Recognition of an ArsR family regulator by an antibody Fv

The target was an ArsR family transcriptional regulator from Sphingomonadales, possibly a single domain of the protein. The site combined a surface of helices and loops with an acidic C-terminal tail.

Target sequence: MASSAKTIRAKVLAVVASSGEAGVIGDDVANALDLHVTQVRSRLSELVAGKKVADSKKRRKGASGRSGCVWVLPEFAPADNDNDTQDGAA

Starting antibody: VH: QVQLVQSGAEVVKPGASVKVSCKASGYTIDLYSMHWVRQAPGQGLEWIGSIAPLVDVTNYAQKFQGRATLTVDTSISTAYMELSRLRSDDTAVYYCTRRVKKKRGYSLVWGKGTTVTVSS VL: DIVMTQTPLSLSVTPGQPASISCKSSQSSLSSFGSNIFSWYLQKPGQSPQSLIYKGSIRASGVPDRFSGSGSGTDFTLKISRVEAEDVGVYYCGQLFAQIITFGSGTKVEIK

Predicted complex (target, then binder):
Amino acid sequence: MASSAKTIRAKVLAVVASSGEAGVIGDDVANALDLHVTQVRSRLSELVAGKKVADSKKRRKGASGRSGCVWVLPEFAPADNDNDTQDGAA
Amino acid sequence: QVQLVQSGAEVVKPGASVKVSCKASGYTIDLYSMHWVRQAPGQGLEWIGSIAPLVDVTNYAQKFQGRATLTVDTSISTAYMELSRLRSDDTAVYYCTRRVKKKRGYSLVWGKGTTVTVSS
Amino acid sequence: DIVMTQTPLSLSVTPGQPASISCKSSQSSLSSFGSNIFSWYLQKPGQSPQSLIYKGSIRASGVPDRFSGSGSGTDFTLKISRVEAEDVGVYYCGQLFAQIITFGSGTKVEIK
């Protein structure tokens, strides 16, 4: 296998991006990329540290029955307050 | 508050290209996808594509693949939509729109639109 | 491609009467990771579209409670319990998944 951590990180990010607001757990990413989940978890940790992936604050059980964090792009993470909502009538 | 300010109306000839700008203010531009939607006279809304600046991901509706190009200049908080090989049925109002986060989801904020008229 | 089918295409309503608009999606999900997010938009005459309902049932800021959204899977409904003159315009359903939006054909609502 010639894939580097940098290459795998890019593929993981693409899967998270394609999931939109629904998001993905680590098992989903591992299955989609045909990778071992431990490789995926390491890349997700790096992406979270780099602020390219965020915790949706939701949890979901995977096919294995284990509950995992649902990961999303930051734009789909819940807002800390409602000031992002200034689309109303003033 | 979030505002999207679009460039002014354009009249162009068939076969030419047009580049519409959308400047975002009042919010963190880097974190949000920008969508482009058009509306021909008397017609419904038609999604053109989107660009996510944070991850440099661009999506196009199949109809526009190969003709539309979406870019962002984050240094001036401005998104661009370029449409090439224009024909008369490309005459429309072109909108930029982007997500605004809510506690329980999101909504969209819309630009006022840029009228592009393709005339011989 | 995803197709969003709205019915009816136009609706002429006596003021104070209810109205109902249906939207059906050809697919419930664009990927194996999750379901699509349904939204409703209103475009009043001469204006840009504006959000009305998001996530299927949540009213956008400033939207009166006479508007309600419901449904699941591929079938969604917008109801106006008592149509008022200010409700005239074109109503669009939209489906957002990831970074793709698909719009319905629109339903024109007018007062008779």

All structures and binding effects described here were computed, and none was measured. Residues are numbered sequentially along each chain.

In the starting design, target E75 received hydrogen bonds from heavy S33, formed a salt bridge with heavy R99, and lay against heavy Y32 and K101. Heavy V100, K102 and K103 met the tail. Each variant was made from, and compared with, the best design so far, called the reference.

1. With heavy L31→M (CDR-H1), heavy G105→W (CDR-H3) and light I37→V (CDR-L1) in place, the target was predicted to be engaged less well than by the reference. Heavy L31 had only grazed target E75, and the other two target E21. The variant could not be placed reliably, so no single cause emerged, and the starting design was retained.

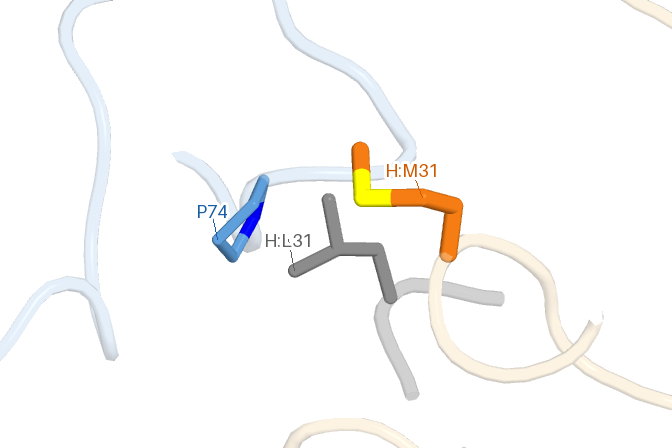
Heavy L31→M near target P74, with the old side chain gray, the new one orange and the target blue. Here and below, any dashes link polar atoms that lie close in one sampled model; only those that persist from model to model count as bonds in the text.

2. The heavy S33→D variant, in CDR-H1, was computed to bind worse and was dropped. Serine had hydrogen-bonded to target E75 through both backbone and side chain. No dependable complex was obtained with aspartate, probably because it set one carboxylate against another.

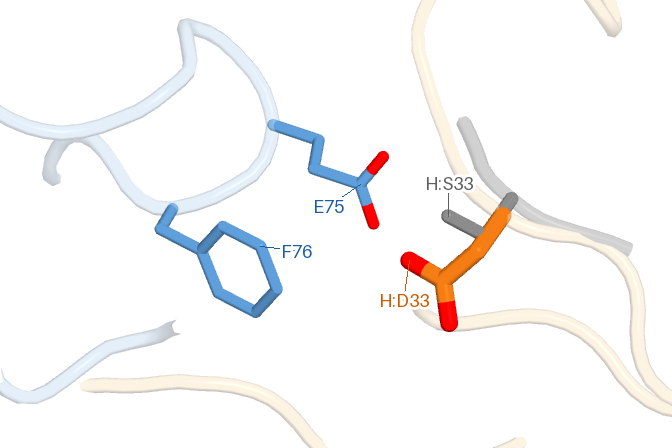
Heavy S33→D, laid onto the earlier complex, with target E75 and F76.

3. In predicted binding, heavy A52→E in CDR-H2 was a step backward, and alanine stayed. It had made no persistent contact, and the variant's placement was uncertain. A longer, acidic side chain near target E75 may have been repelled.

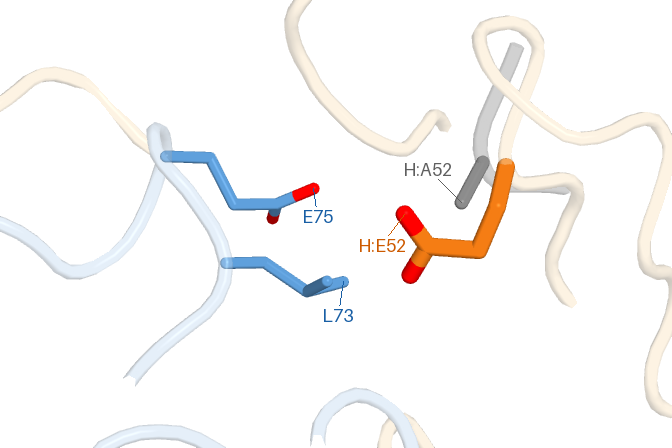
Heavy A52→E, laid onto the earlier complex, with target L73 and E75.

4. When heavy L108→Y was introduced into CDR-H3, modelled binding was weakened, and the reference stood. Leucine had no regular partner on the target, and the variant gave no clear binding mode. The contacts did not explain the loss.

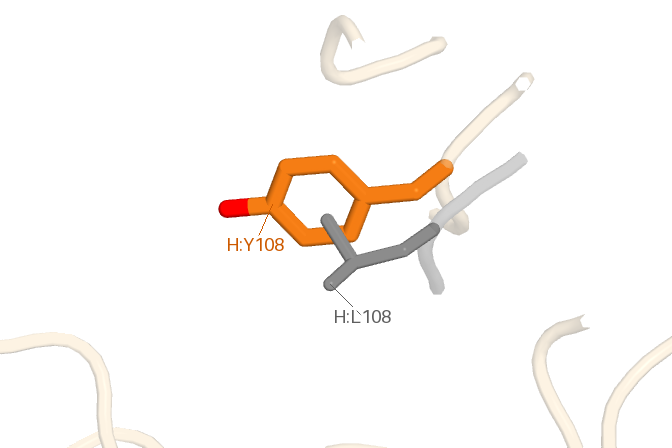
Heavy L108→Y, with no target residue close enough to be drawn.

5. With heavy L54→I (CDR-H2), heavy V100→R (CDR-H3) and light F33→W (CDR-L1), predicted engagement was better than in the reference. Heavy I54 kept leucine's contacts with target K52 and P74 and added L73, which heavy V55 relinquished. Heavy position 100 moved from target D84 to D87, which also gained a salt bridge from heavy R98 and a backbone hydrogen bond from heavy K101. Light F33 had rested on target D28, whereas the larger indole also covered V15, S19, V24 and A32. Wider packing and added positive charge near the tail were both plausible contributors, but could not be separated. All three substitutions were carried forward.

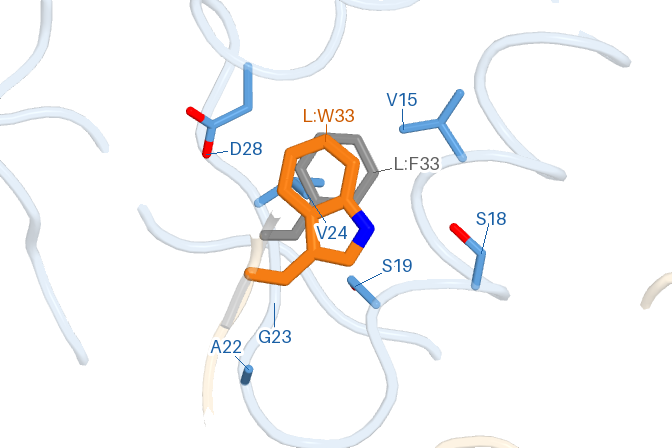
Light F33→W with target V15, S19, V24 and D28.

6. The light S61→Y variant, in CDR-L2, was predicted to bind far worse and was discarded. Serine had made no lasting contact, and the variant found no well-defined position. The ring may have crowded the target's tail, although no contact established this.

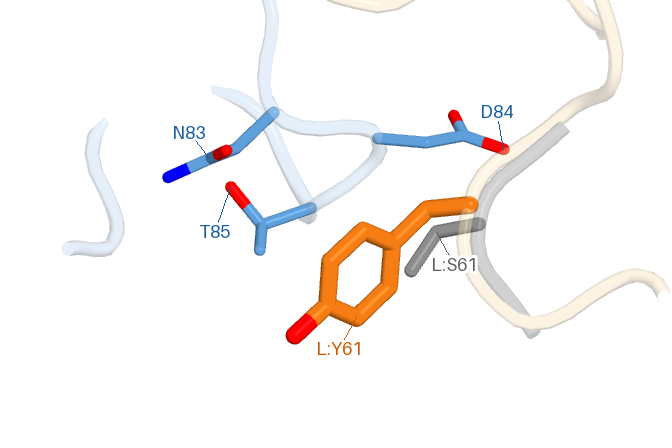
Light S61→Y, laid onto the earlier complex, with target N83, D84 and T85.

7. In computed binding, heavy R100→H in CDR-H3 was a step back from the reference. Arginine had lain against target D87, while histidine merely brushed N83. The antibody shifted, and heavy R98 and K101 lost their bonds to target D87. The long, cationic arginine apparently suited the acidic tail better than a mostly neutral ring, and it was kept.

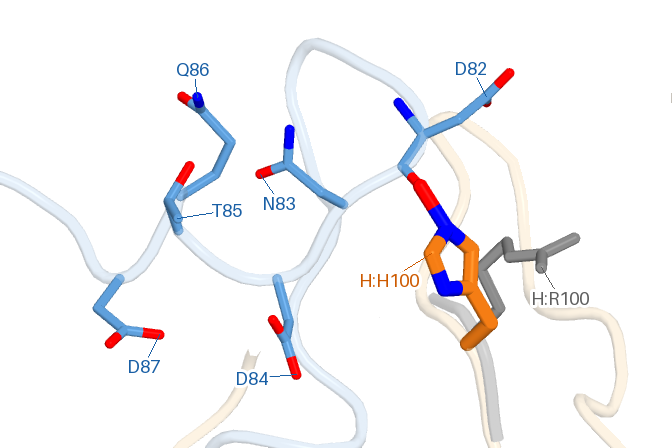
Heavy R100→H beside target residues D82 to D87.

8. When heavy Y32→I was introduced into CDR-H1, predicted binding was weakened, so tyrosine remained. Both side chains rested against target E75, leaving the difference unexplained by contacts. A flat ring may have covered that surface better than a branched aliphatic group.

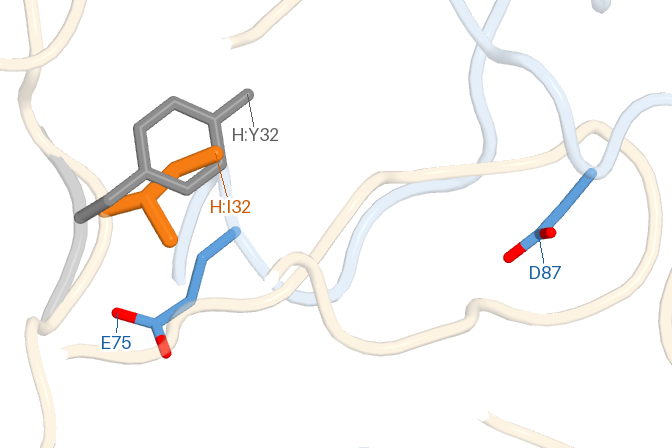
Heavy Y32→I with target E75 and D87.

9. With heavy I54→F in CDR-H2, modelled engagement was far poorer than in the reference. Isoleucine had fitted among target K52, L73 and P74, and phenylalanine yielded no trustworthy arrangement. A niche that accepted leucine and isoleucine was perhaps too tight for a rigid ring. Isoleucine was retained.

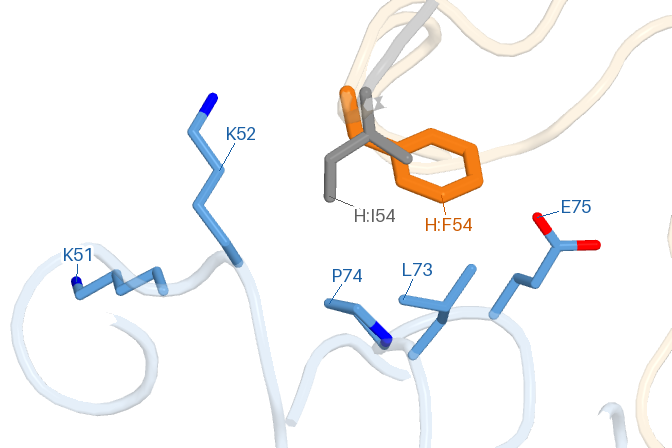
Heavy I54→F with target K52, L73 and P74.

10. The variant combining light A60→V (CDR-L2) and light A98→G (CDR-L3) was expected to bind far worse and was set aside. Light A60 had no consistent contact, while light A98 lightly touched target A17, S18, G20 and F76. The new complex was poorly defined. Glycine may have loosened its loop, but an effect of the valine could not be excluded.

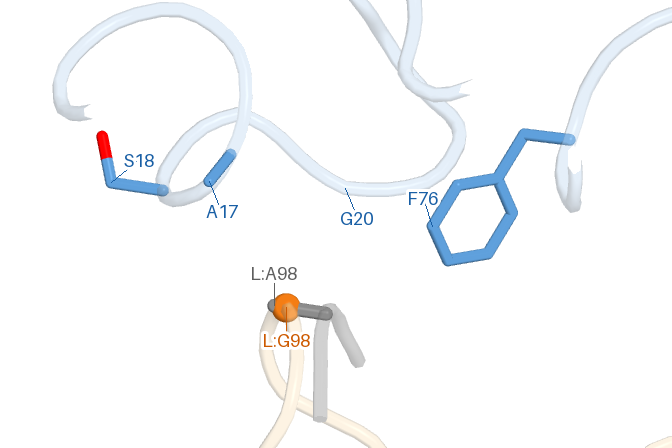
Light A98→G with target A17, S18, G20 and F76.

11. In predicted binding, heavy R99→A (CDR-H3) with light G34→Y (CDR-L1) was a large step backward, and neither was kept. In this reference, heavy R99 formed a salt bridge with target E21 and leaned on F76, while light G34 skimmed target A22. The variant had no convincing placement. Loss of arginine's charge and reach was a likely cause, though it was not tested alone.

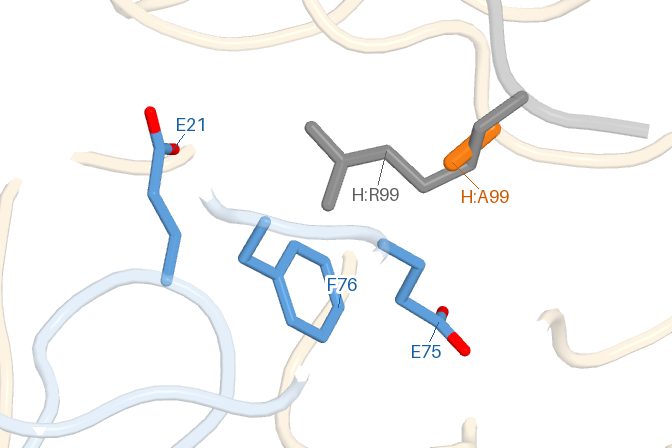
Heavy R99→A with target E21, E75 and F76.

12. When light Q99→Y was introduced into CDR-L3, computed binding was greatly improved. Glutamine had made only glancing contact with target A17, L73, E75 and F76. Tyrosine packed against A17 and F76 and hydrogen-bonded to the A17 backbone, suggesting that this patch suited a ring with a polar tip. As the antibody shifted, heavy Y32 bonded to the backbone of target D87, heavy R100 formed a salt bridge with target D84, and heavy K102 met target D82. Light W33 left target V15, V24 and D28. This variant became the reference.

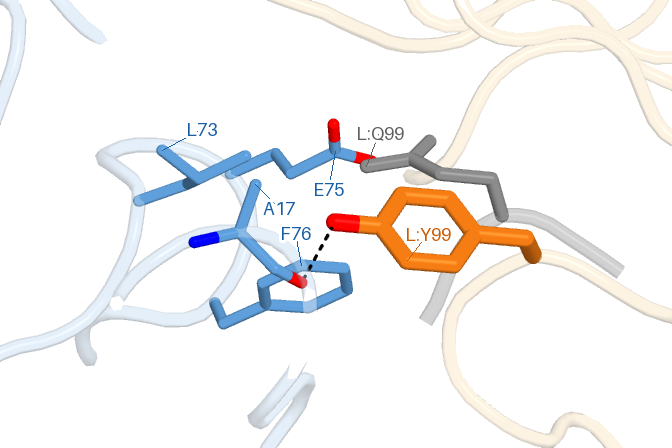
Light Q99→Y with target A17, L73, E75 and F76.

13. With heavy Y106→K (CDR-H3) and light F97→V (CDR-L3), the target was predicted to be engaged far less well. Lysine replaced tyrosine's hydrogen bond to target E21 with a salt bridge, and valine lost phenylalanine's faint contact with the same residue. The antibody moved, and light W33 gained contacts with target V15, S18 and V24. However, heavy Y32 and R100 lost their new bonds to the tail, and heavy I54 left target L73. The added ion pair apparently did not offset these losses, and the reference was unchanged.

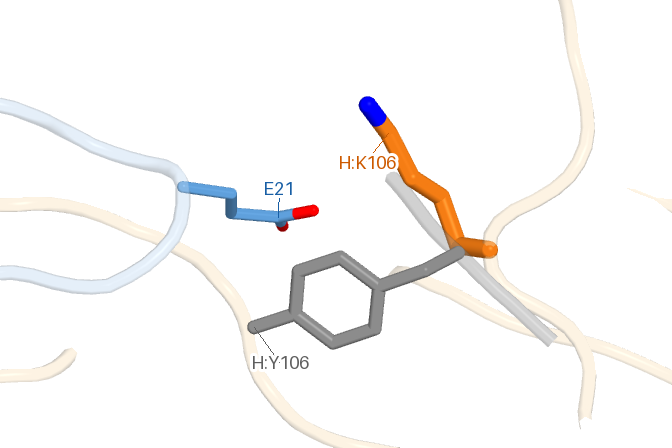
Heavy Y106→K at target E21, with the earlier antibody laid onto the new complex.

14. The variant with heavy I54→H (CDR-H2) and heavy Y106→I (CDR-H3) was modelled as binding far worse and was dropped. Heavy I54 had contacted target K52 and L73, and heavy Y106 had hydrogen-bonded to target E21. No reliable geometry emerged for their replacements. The result was consistent with a poor fit for rings at heavy position 54, although either substitution could have been responsible.

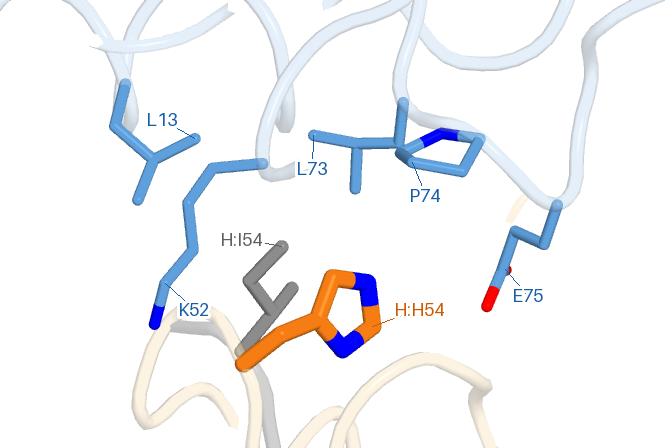
Heavy I54→H with target L13, K52, L73 and P74.

15. In expected binding, heavy V55→A (CDR-H2) with heavy R98→Y (CDR-H3) fell far behind the reference, which was retained. Valine had covered target L13 and A17, and arginine had paired with target D87. The variant's orientation was unresolved. Trimming a hydrophobic contact and removing a salt bridge could each have been costly.

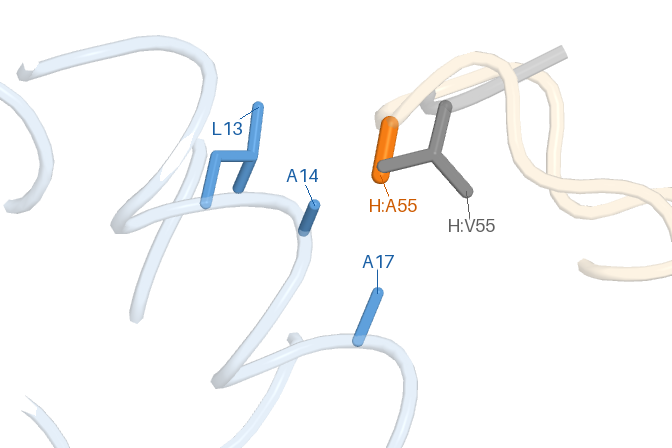
Heavy V55→A with target L13, A14 and A17.

16. When light S35→D and light I37→Y were introduced into CDR-L1, predicted binding was improved. Neither old residue had held a steady contact in the reference. Aspartate now formed a salt bridge with target K58, and tyrosine lay against target E21. Heavy Y27 and Y32 reached target G88, and heavy R99 regained its salt bridge with target E75, while heavy Y106 lost its hydrogen bond to target E21. Complementary charge and greater reach may both have helped, and the substitutions were carried forward together.

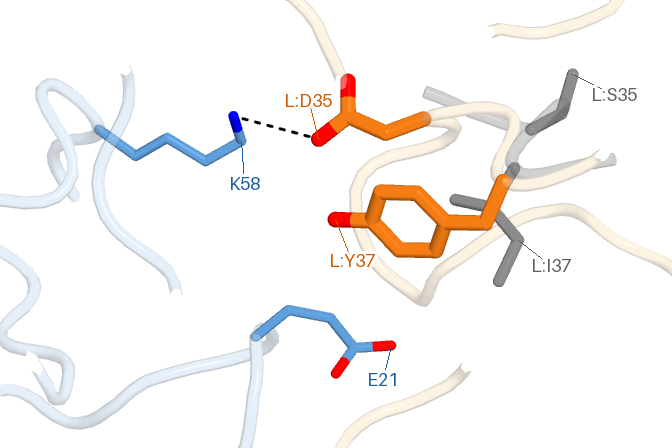
Light S35→D and I37→Y with target E21 and K58.

17. With heavy S33→G (CDR-H1), light Y54→I (framework) and light Y99→L (CDR-L3), computed engagement was far worse, and none was adopted. Glycine kept the backbone hydrogen bond to target E75 but lacked the hydroxyl's. Isoleucine gave up a marginal contact with target D82, and leucine lost tyrosine's hold on target A17 and F76. Hydrogen bonds from heavy K101 to target D87 and from light W33 to target A22 also disappeared. The lost polar interactions probably mattered, but each substitution's share was unknown.

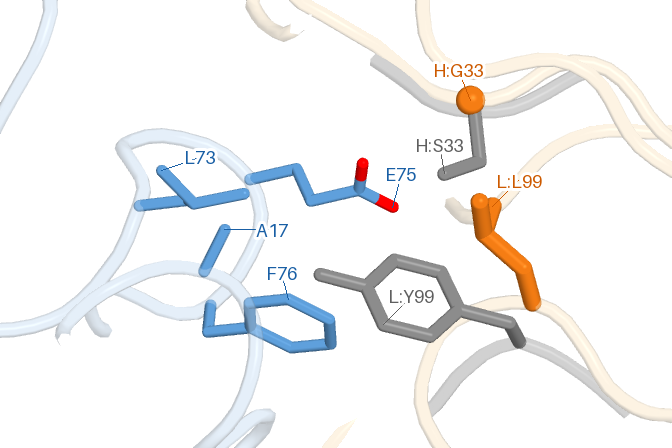
Light Y99→L and heavy S33→G with target A17, L73, E75 and F76.

18. The variant with heavy G26→Y and Y32→W (CDR-H1) and light Y99→N (CDR-L3) was predicted to bind far worse and was not kept. Heavy Y26 rested on target A89, which glycine had only grazed, and heavy W32 kept target E75 while trading G88 for D87. Heavy D30 gained a salt bridge with target K52, and heavy K101 left target E75. Light N99 lost target A17 and scarcely reached E75 and F76. The new contacts may have failed to compensate for the missing light-chain ring, although that substitution was not isolated.

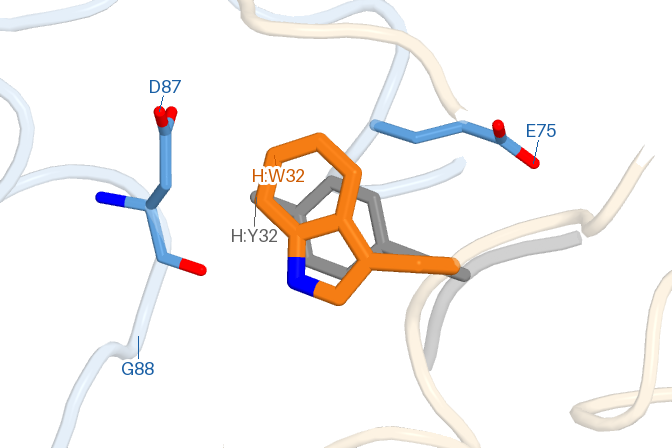
Heavy Y32→W with target E75, D87 and G88.

The best design overall was variant 16, carrying heavy L54→I and V100→R with light F33→W, S35→D, I37→Y and Q99→Y. It was predicted to bind far better than the starting antibody, and its interface was modelled with confidence.

Final antibody: VH: QVQLVQSGAEVVKPGASVKVSCKASGYTIDLYSMHWVRQAPGQGLEWIGSIAPIVDVTNYAQKFQGRATLTVDTSISTAYMELSRLRSDDTAVYYCTRRRKKKRGYSLVWGKGTTVTVSS VL: DIVMTQTPLSLSVTPGQPASISCKSSQSSLSSWGDNYFSWYLQKPGQSPQSLIYKGSIRASGVPDRFSGSGSGTDFTLKISRVEAEDVGVYYCGQLFAYIITFGSGTKVEIK

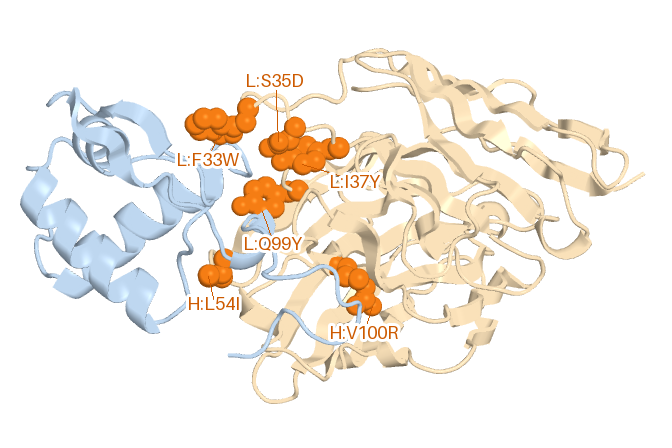
The final complex, with the target pale blue, the antibody pale orange and the side chains that differ from the start as orange spheres.

The predictions favored charges matched to each part of this target. Around target E75, that meant a small hydrogen-bond donor at heavy 33, tyrosine at heavy 32 and arginine at heavy 99. The acidic tail was met by the long basic side chains of heavy R98, R100, K101, K102 and K103, whereas target K58 was paired with an acid at light 35.

For packing, the clearest preference was tyrosine at light 99, against target A17 and F76. The favored design also placed branched aliphatic residues at heavy 54 and 55 against target L13, A17, K52 and L73, tryptophan at light 33 against target A22, K58 and V70, and tyrosine at light 37 beside target E21.

Single substitutions argued against acids at heavy 33 or 52, isoleucine at heavy 32, histidine at heavy 100, phenylalanine at heavy 54, and tyrosine at heavy 108 or light 61. Combined substitutions cautioned, less decisively, against replacing heavy R98, R99 or Y106, or light Y99.